# Sixteen-residue or single-residue, every swap has a context

The surface our binder covers runs along a helix, around a short loop and onto an exposed strand edge, with greasy side chains lying among charged ones. It belongs to a bacterial DUF2922 domain-containing protein, and the binder is a nanobody. Every structure and outcome here comes from a computer model, so the effects are plausible predictions that no experiment has checked.

The target: MEKTLELIFTKSDGAKKTLSIADPREGLTLADAKTAADKIIAANVLTSGGLELTEFTEARIKTVTIDVLA

The starting nanobody: QVQLVESGGGSVQAGGSLRLSCVASGDTSSISVMGWFRQAPGKEREGVAALITSDGTTYYADSVKGRFTVSLDNAKNTVYLQMNSLKPEDTALYYCAAITIRFAGSRPLRIDPYWGQGTQVTVSA

Computed backbone of the complex, before any changes:
Amino acid sequence: MEKTLELIFTKSDGAKKTLSIADPREGLTLADAKTAADKIIAANVLTSGGLELTEFTEARIKTVTIDVLA
Amino acid sequence: QVQLVESGGGSVQAGGSLRLSCVASGDTSSISVMGWFRQAPGKEREGVAALITSDGTTYYADSVKGRFTVSLDNAKNTVYLQMNSLKPEDTALYYCAAITIRFAGSRPLRIDPYWGQGTQVTVSA
């Protein structure tokens, strides 16, 4: 299984911005996802006026399983 | 509904130091990030420093690393910017910003910026 934490934001122009973090730790909670979102927002302060993100729409774990058929 | 009041600006000679303060009031529990921005005449506003309120993690623009320090006094809801080794190019109007996100309730969660009125910093050669 491959797991990815995806953080989904809305930008000021209405487009979505998805940030992906590979191999999230087990037991990751919504509070942990908020901590990650805070880091993204803080880093964004230092770029392009710092206010491009207007909403935090979703935090999710994407799991990909590949079953090879014989 | 966050109000921000900056203070501590002024005039200094190059090599000098200043400490800016920003007092937050209102719904301060929703503040996720406190930041400092600056805008010099004829230039775009730029981010200078940011602080994550939950764990104290700080970020700095390359132009100020090693010279500026952002810090937070949670008991007073006050963020500080200590500016050392000031240069004439640091001359600008400095703004405090608070970026709120409410993680409870219905999605999507709004990210709302709040701004102070700014405090002037002037560094003479």

Numbering runs sequentially along each chain, with no antibody scheme. At the start, the nanobody's CDR1 and CDR2 loops rest on the target's helix, while CDR3 pairs backbone to backbone with target Thr54 and Phe56. Each step alters the parent, our best nanobody so far, and is compared with it.

## 1. Position 99

We begin in CDR3 with p.Ile99Phe, a predicted loss. The parent's isoleucine lies against target Ile41 and Leu51. Phenylalanine is also hydrophobic, though larger and flatter, but the model cannot place this variant reliably, so the cause stays open. We keep the parent.

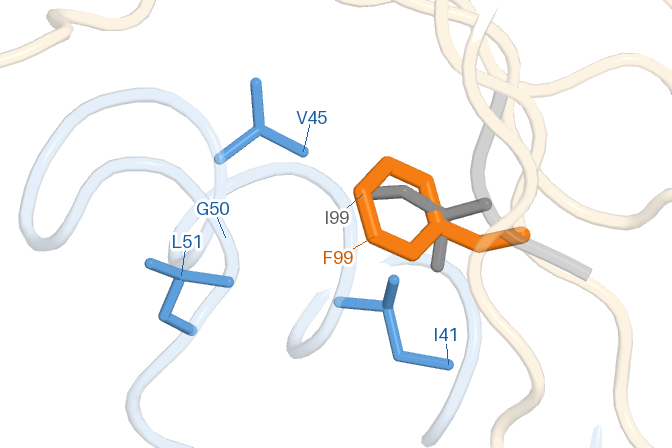
The p.Ile99Phe swap near target Ile41, Val45 and Leu51, with the old side chain gray, the new one orange and target residues blue. In every panel, a dashed line is a polar contact in that particular model; the text goes by what most predictions agree on, which may be fewer bonds.

## 2. Position 107

Next, p.Arg107Asn ranks lower and is dropped. This CDR3 arginine only grazes target Leu30, yet with the shorter, neutral asparagine the binding mode becomes uncertain. So light a contact hardly explains the result.

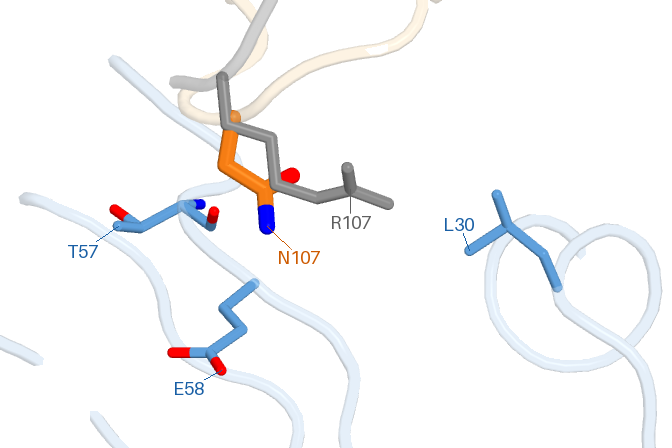
The p.Arg107Asn swap beside target Leu30, Thr57 and Glu58.

## 3. Positions 110 and 111

Together, p.Arg110Gln and p.Ile111Val score far below the parent, and no trustworthy complex emerges. Binder Arg110 only brushes target Thr54 and Glu55. Its neighbor Ile111 nestles among target Phe9, Ile41, Leu53 and the strand, with a backbone hydrogen bond to Thr54. Valine may underfill that space, but we cannot separate the swaps. Neither stays.

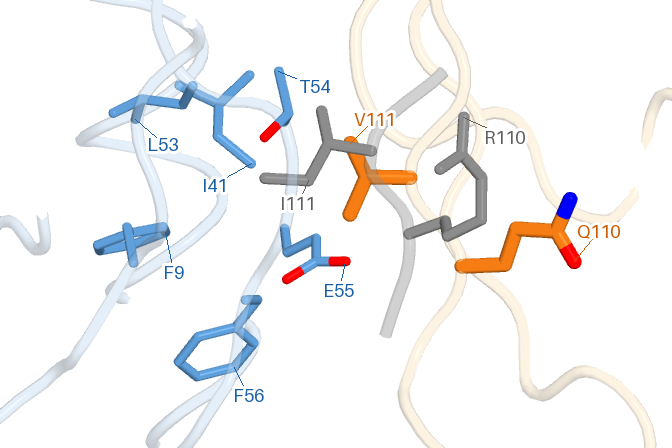
The p.Arg110Gln and p.Ile111Val variant, laid onto the parent's pose, near target Phe9, Ile41, Leu53 and Thr54.

## 4. Position 101

With p.Ile101Val, the design ranks about level with the parent. Both CDR3 side chains lean on target Lys34, so the extra carbon of isoleucine seems dispensable here. With nothing gained, the parent stands.

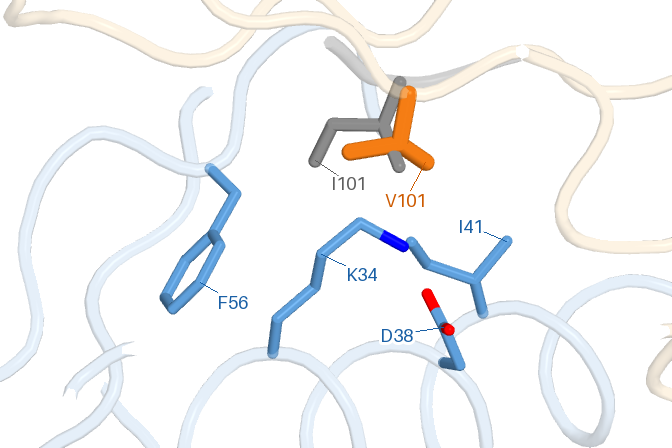
The p.Ile101Val swap beside target Lys34, Asp38 and Ile41.

## 5. Positions 59 and 103

Combining p.Tyr59Asp with p.Phe103Thr brings a large predicted loss. In the parent, CDR2's Tyr59 covers target Ala42 and Leu46, and CDR3's Phe103 touches target Leu30. Small polar groups would cover these greasy spots poorly, though either swap could be responsible and the variant has no dependable pose. We discard both.

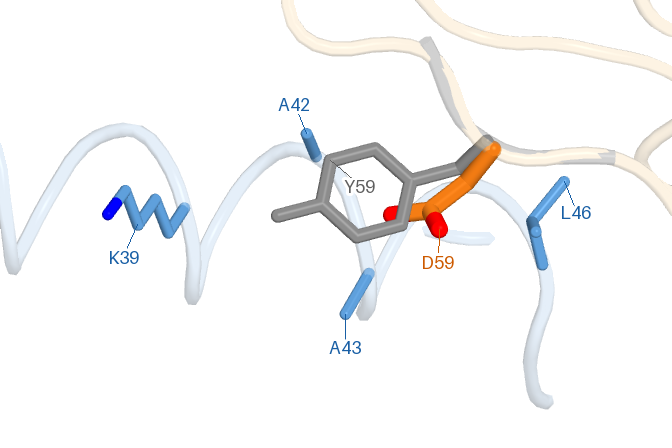
The p.Tyr59Asp swap, laid onto the parent's pose, near target Lys39, Ala42 and Leu46.

## 6. Positions 107 and 108

The pair p.Arg107Gln and p.Pro108Gln scores about the same as the parent. Underneath, however, the modelled loop slides along the target's strand. Binder residue 108 leaves target Glu55 and Thr57 for Arg60, and Gln107 makes a backbone hydrogen bond to target Ile61. Binder Leu109 changes its backbone partner from target Phe56 to Ala59. One pairing apparently substitutes for another, and we retain the parent.

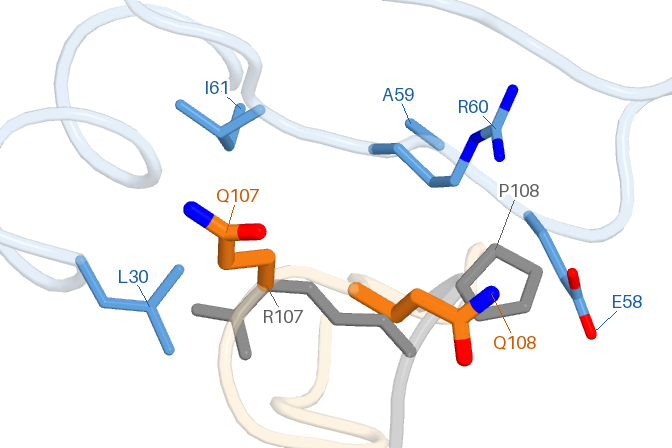
The p.Arg107Gln and p.Pro108Gln swaps near target Ala59, Arg60 and Ile61, with the old binder laid onto the new pose.

## 7. Positions 108 and 109

Now take p.Pro108Arg with p.Leu109Phe, which is predicted to bind better. The arginine keeps proline's contacts with target Glu55 and Thr57 and adds a salt bridge to Glu55. The phenylalanine preserves the packing and backbone bond to target Phe56, while its ring reaches across to Leu30 and Lys34 on the helix.

Complementary charge and fuller packing could both help, and this step cannot divide the credit. Both swaps enter the new parent.

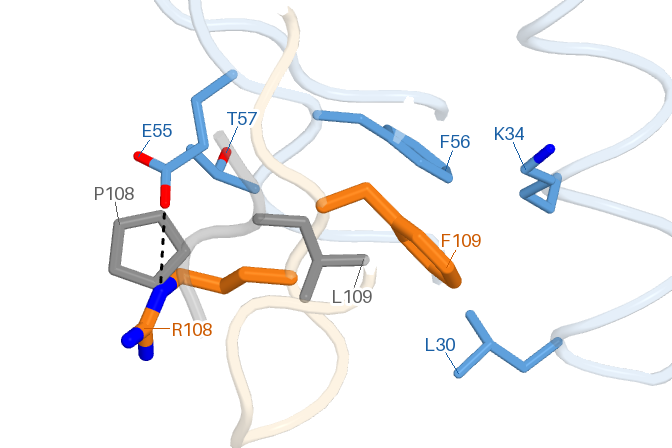
The p.Pro108Arg and p.Leu109Phe swaps among target Leu30, Lys34, Glu55 and Phe56.

## 8. Position 107

Here p.Arg107Ile ranks lower. In this parent, the arginine rests on target Leu30. Isoleucine keeps that contact and also touches target Glu58, so added contact is no guarantee of a gain. A greasy group may suit that acidic neighbor less well, but this is only an inference. Arginine stays.

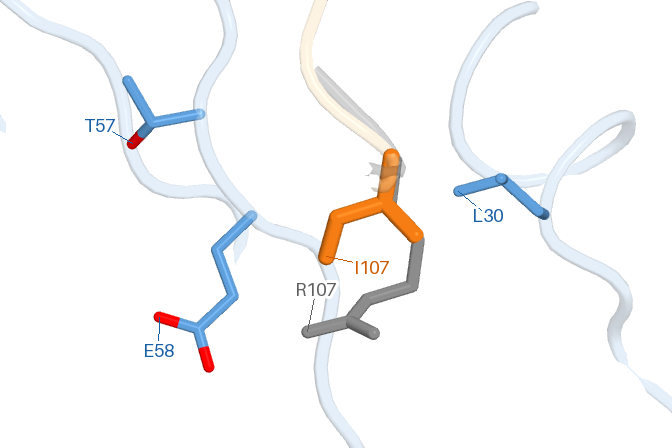
The p.Arg107Ile swap beside target Leu30, Thr57 and Glu58.

## 9. Positions 99 and 113

Making p.Ile99Phe and p.Pro113Asp together gives a predicted loss. Binder residue 99 trades target Ile41 for Val45 and Leu51, while residue 113, late in CDR3, touches target Leu51 both before and after. These contacts offer no clear explanation, and the parent is unchanged.

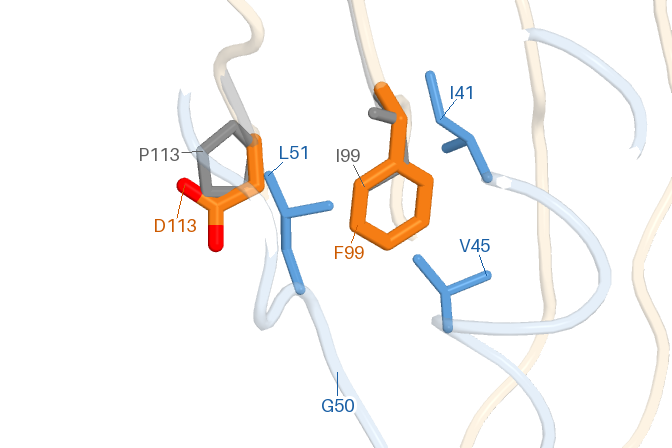
The p.Ile99Phe and p.Pro113Asp swaps near target Ile41, Val45 and Leu51.

## 10. Positions 32 and 109

The variant carrying p.Ser32Ala and p.Phe109Leu is predicted to bind much worse. Alanine lacks the hydroxyl with which CDR1's Ser32 hydrogen bonds to target Lys34. Leucine removes the ring spanning target Leu30, Lys34 and Phe56. Both changes could loosen the hold on the helix, but the model settles on no convincing arrangement. We keep neither.

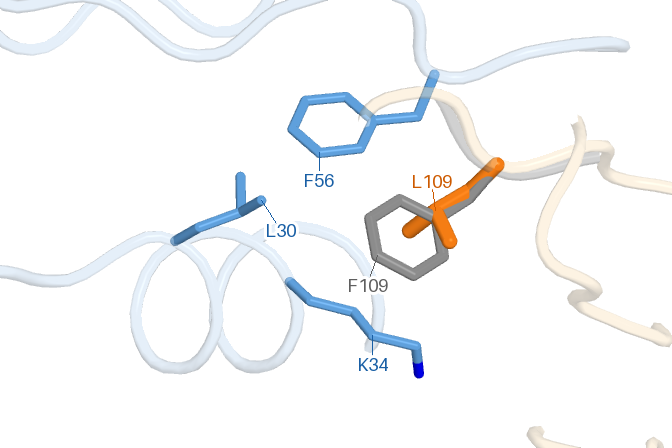
The p.Phe109Leu swap near target Leu30, Lys34 and Phe56.

## 11. Positions 32 and 113

With p.Ser32Asp and p.Pro113Asp, the design scores above the parent. At binder position 32, the hydrogen bond to target Lys34 becomes a salt bridge, although the new negative charge also sits close to target Asp38. Binder Asp113 touches target Leu51, as proline did. The salt bridge is the more obvious explanation, but the swaps arrive together, and both go forward.

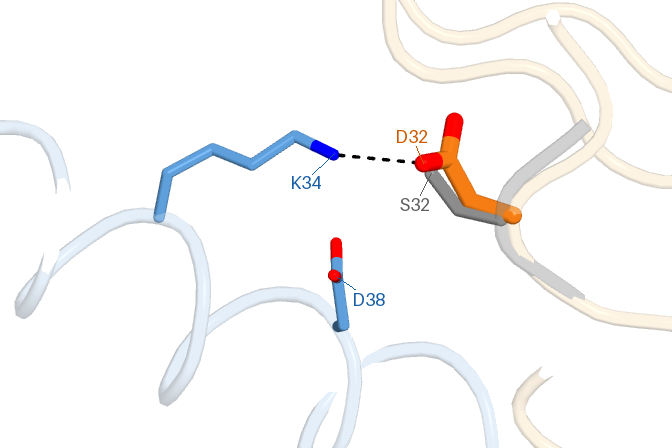
The p.Ser32Asp swap beside target Lys34 and Asp38.

## 12. Positions 59 and 108

A large predicted loss follows p.Tyr59Phe with p.Arg108Leu, and the pose becomes unreliable. The first swap strips the hydroxyl from a ring lying on target Ala42. The second removes the charge that pairs with target Glu55. Losing that attraction is a plausible cause, though the hydroxyl may matter too. The parent remains.

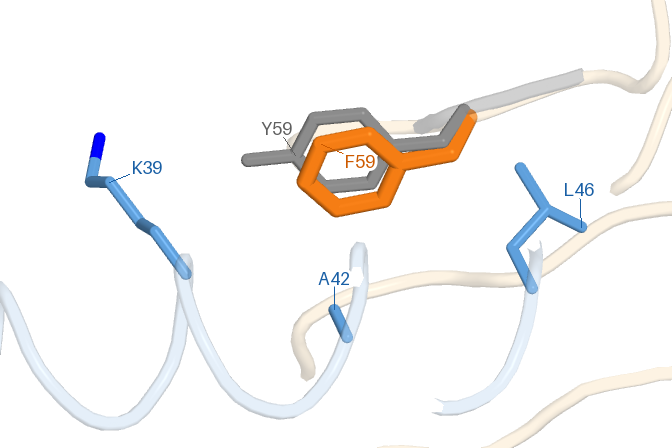
The p.Tyr59Phe swap, laid onto the parent's pose, near target Lys39, Ala42 and Leu46.

## 13. Position 111

On its own, p.Ile111Thr ranks far lower, with no credible placement on the target. The parent's isoleucine sits against target Ile41, Leu51 and Leu53, and its backbone bonds to Thr54. Threonine is similarly branched, but smaller and polar. Together with step 3, this suggests that the site needs a full-sized hydrophobic side chain. We keep isoleucine.

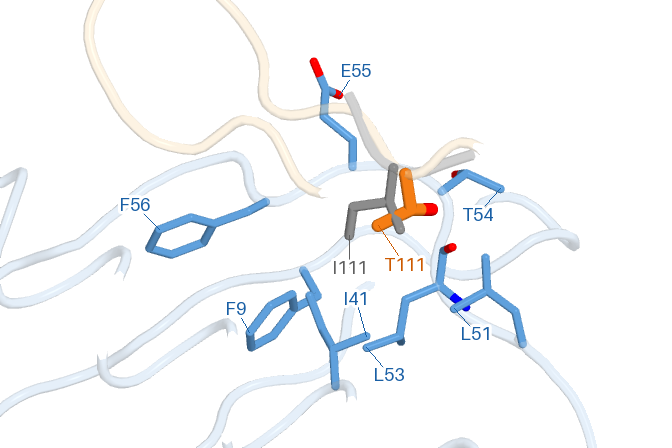
The p.Ile111Thr swap, laid onto the parent's pose, among target Phe9, Ile41, Leu51 and Leu53.

## 14. Position 109

Made alone, p.Phe109Leu scores far below the parent and is rejected. Leucine still touches target Lys34 and Phe56 and keeps the backbone bond, but it no longer reaches target Leu30. Neighboring binder Arg107 also loses that leucine, while binder Phe103 moves against it. With the swap isolated, we can say that the ring matters in this parent, probably because it fills the space between helix and strand.

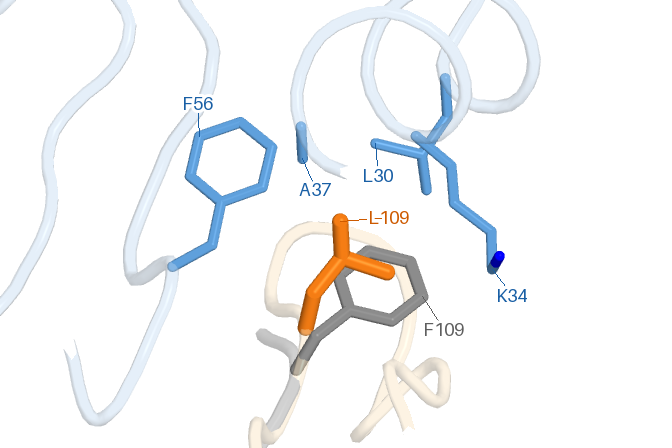
The p.Phe109Leu swap among target Leu30, Lys34, Ala37 and Phe56.

## 15. Positions 109 and 113

Pairing p.Phe109Leu with p.Asp113Pro is also predicted to bind much worse, this time without a reliable pose. The binder gives up its ring against target Leu30, Lys34 and Phe56, and regains proline at a position that touches target Leu51. Since the leucine alone already causes a large drop, we learn little about the proline. Both swaps are dropped.

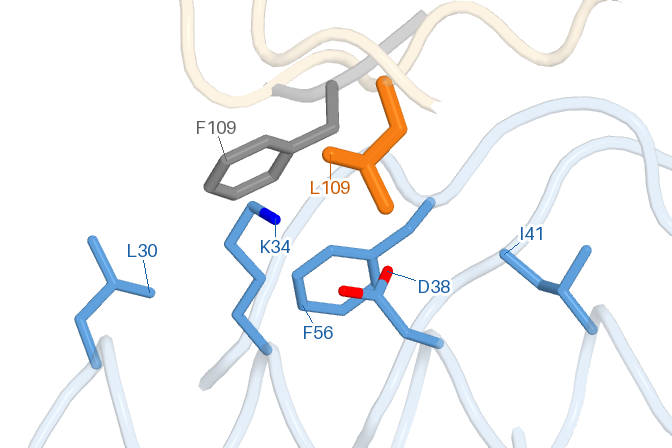
The p.Phe109Leu swap near target Leu30, Lys34, Asp38 and Phe56.

## 16. Position 99

In the current parent, p.Ile99Phe is a predicted gain, and we keep it. Isoleucine touches target Ile41 and Val45, whereas the ring lies on Val45 and Leu51. Binder Gly47, in the framework, also gains a backbone hydrogen bond to target Leu46, hinting at a better seat on the end of the helix.

Recall that this swap ranks lower in step 1, and again in company in step 9, so its value depends on context. In fact, this design differs from the step 9 variant only by binder Asp32, which supports a real contribution from that aspartate in the model.

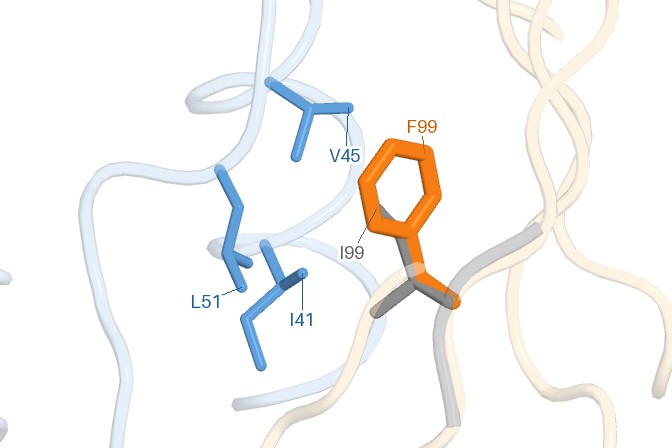
The p.Ile99Phe swap beside target Ile41, Val45 and Leu51.

## What this target wants

Our best design carries p.Ser32Asp, p.Ile99Phe, p.Pro108Arg, p.Leu109Phe and p.Pro113Asp. It ranks far higher than the start, and its interface is predicted with confidence.

The final nanobody: QVQLVESGGGSVQAGGSLRLSCVASGDTSSIDVMGWFRQAPGKEREGVAALITSDGTTYYADSVKGRFTVSLDNAKNTVYLQMNSLKPEDTALYYCAAFTIRFAGSRRFRIDDYWGQGTQVTVSA

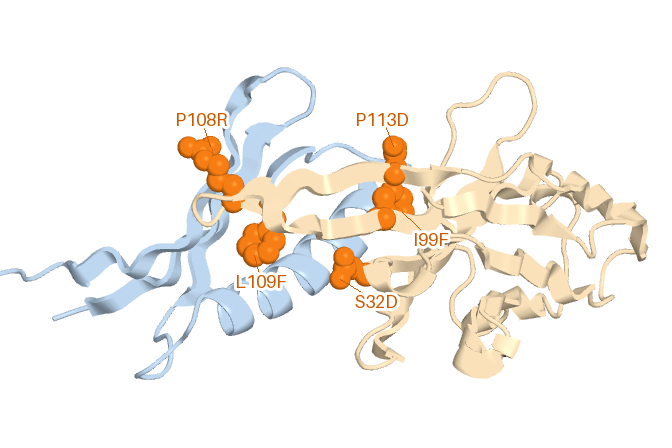
The whole final complex, with the target pale blue, the binder pale orange and side chains that differ from the start as orange spheres.

The predictions favor a CDR3 that pairs with the target's strand and packs hydrophobic side chains between strand and helix. Binder position 109 prefers phenylalanine against target Leu30, Lys34 and Phe56, and position 111 prefers isoleucine against target Ile41, Leu51 and Leu53. Phenylalanine at binder position 99 suits target Val45 and Leu51, but is favored only with the other swaps in place.

Around that core, the model favors complementary charges: binder Asp32 facing target Lys34 and, less clearly isolated, binder Arg108 facing target Glu55. Binder position 101 tolerates valine, and the value of Asp113 is unresolved.

The predictions argue against leucine at binder position 109, a smaller or polar side chain at 111, and asparagine or isoleucine at 107. Binder Tyr59 changes only in paired swaps, both large predicted losses, so leaving it on target Ala42 is the cautious choice.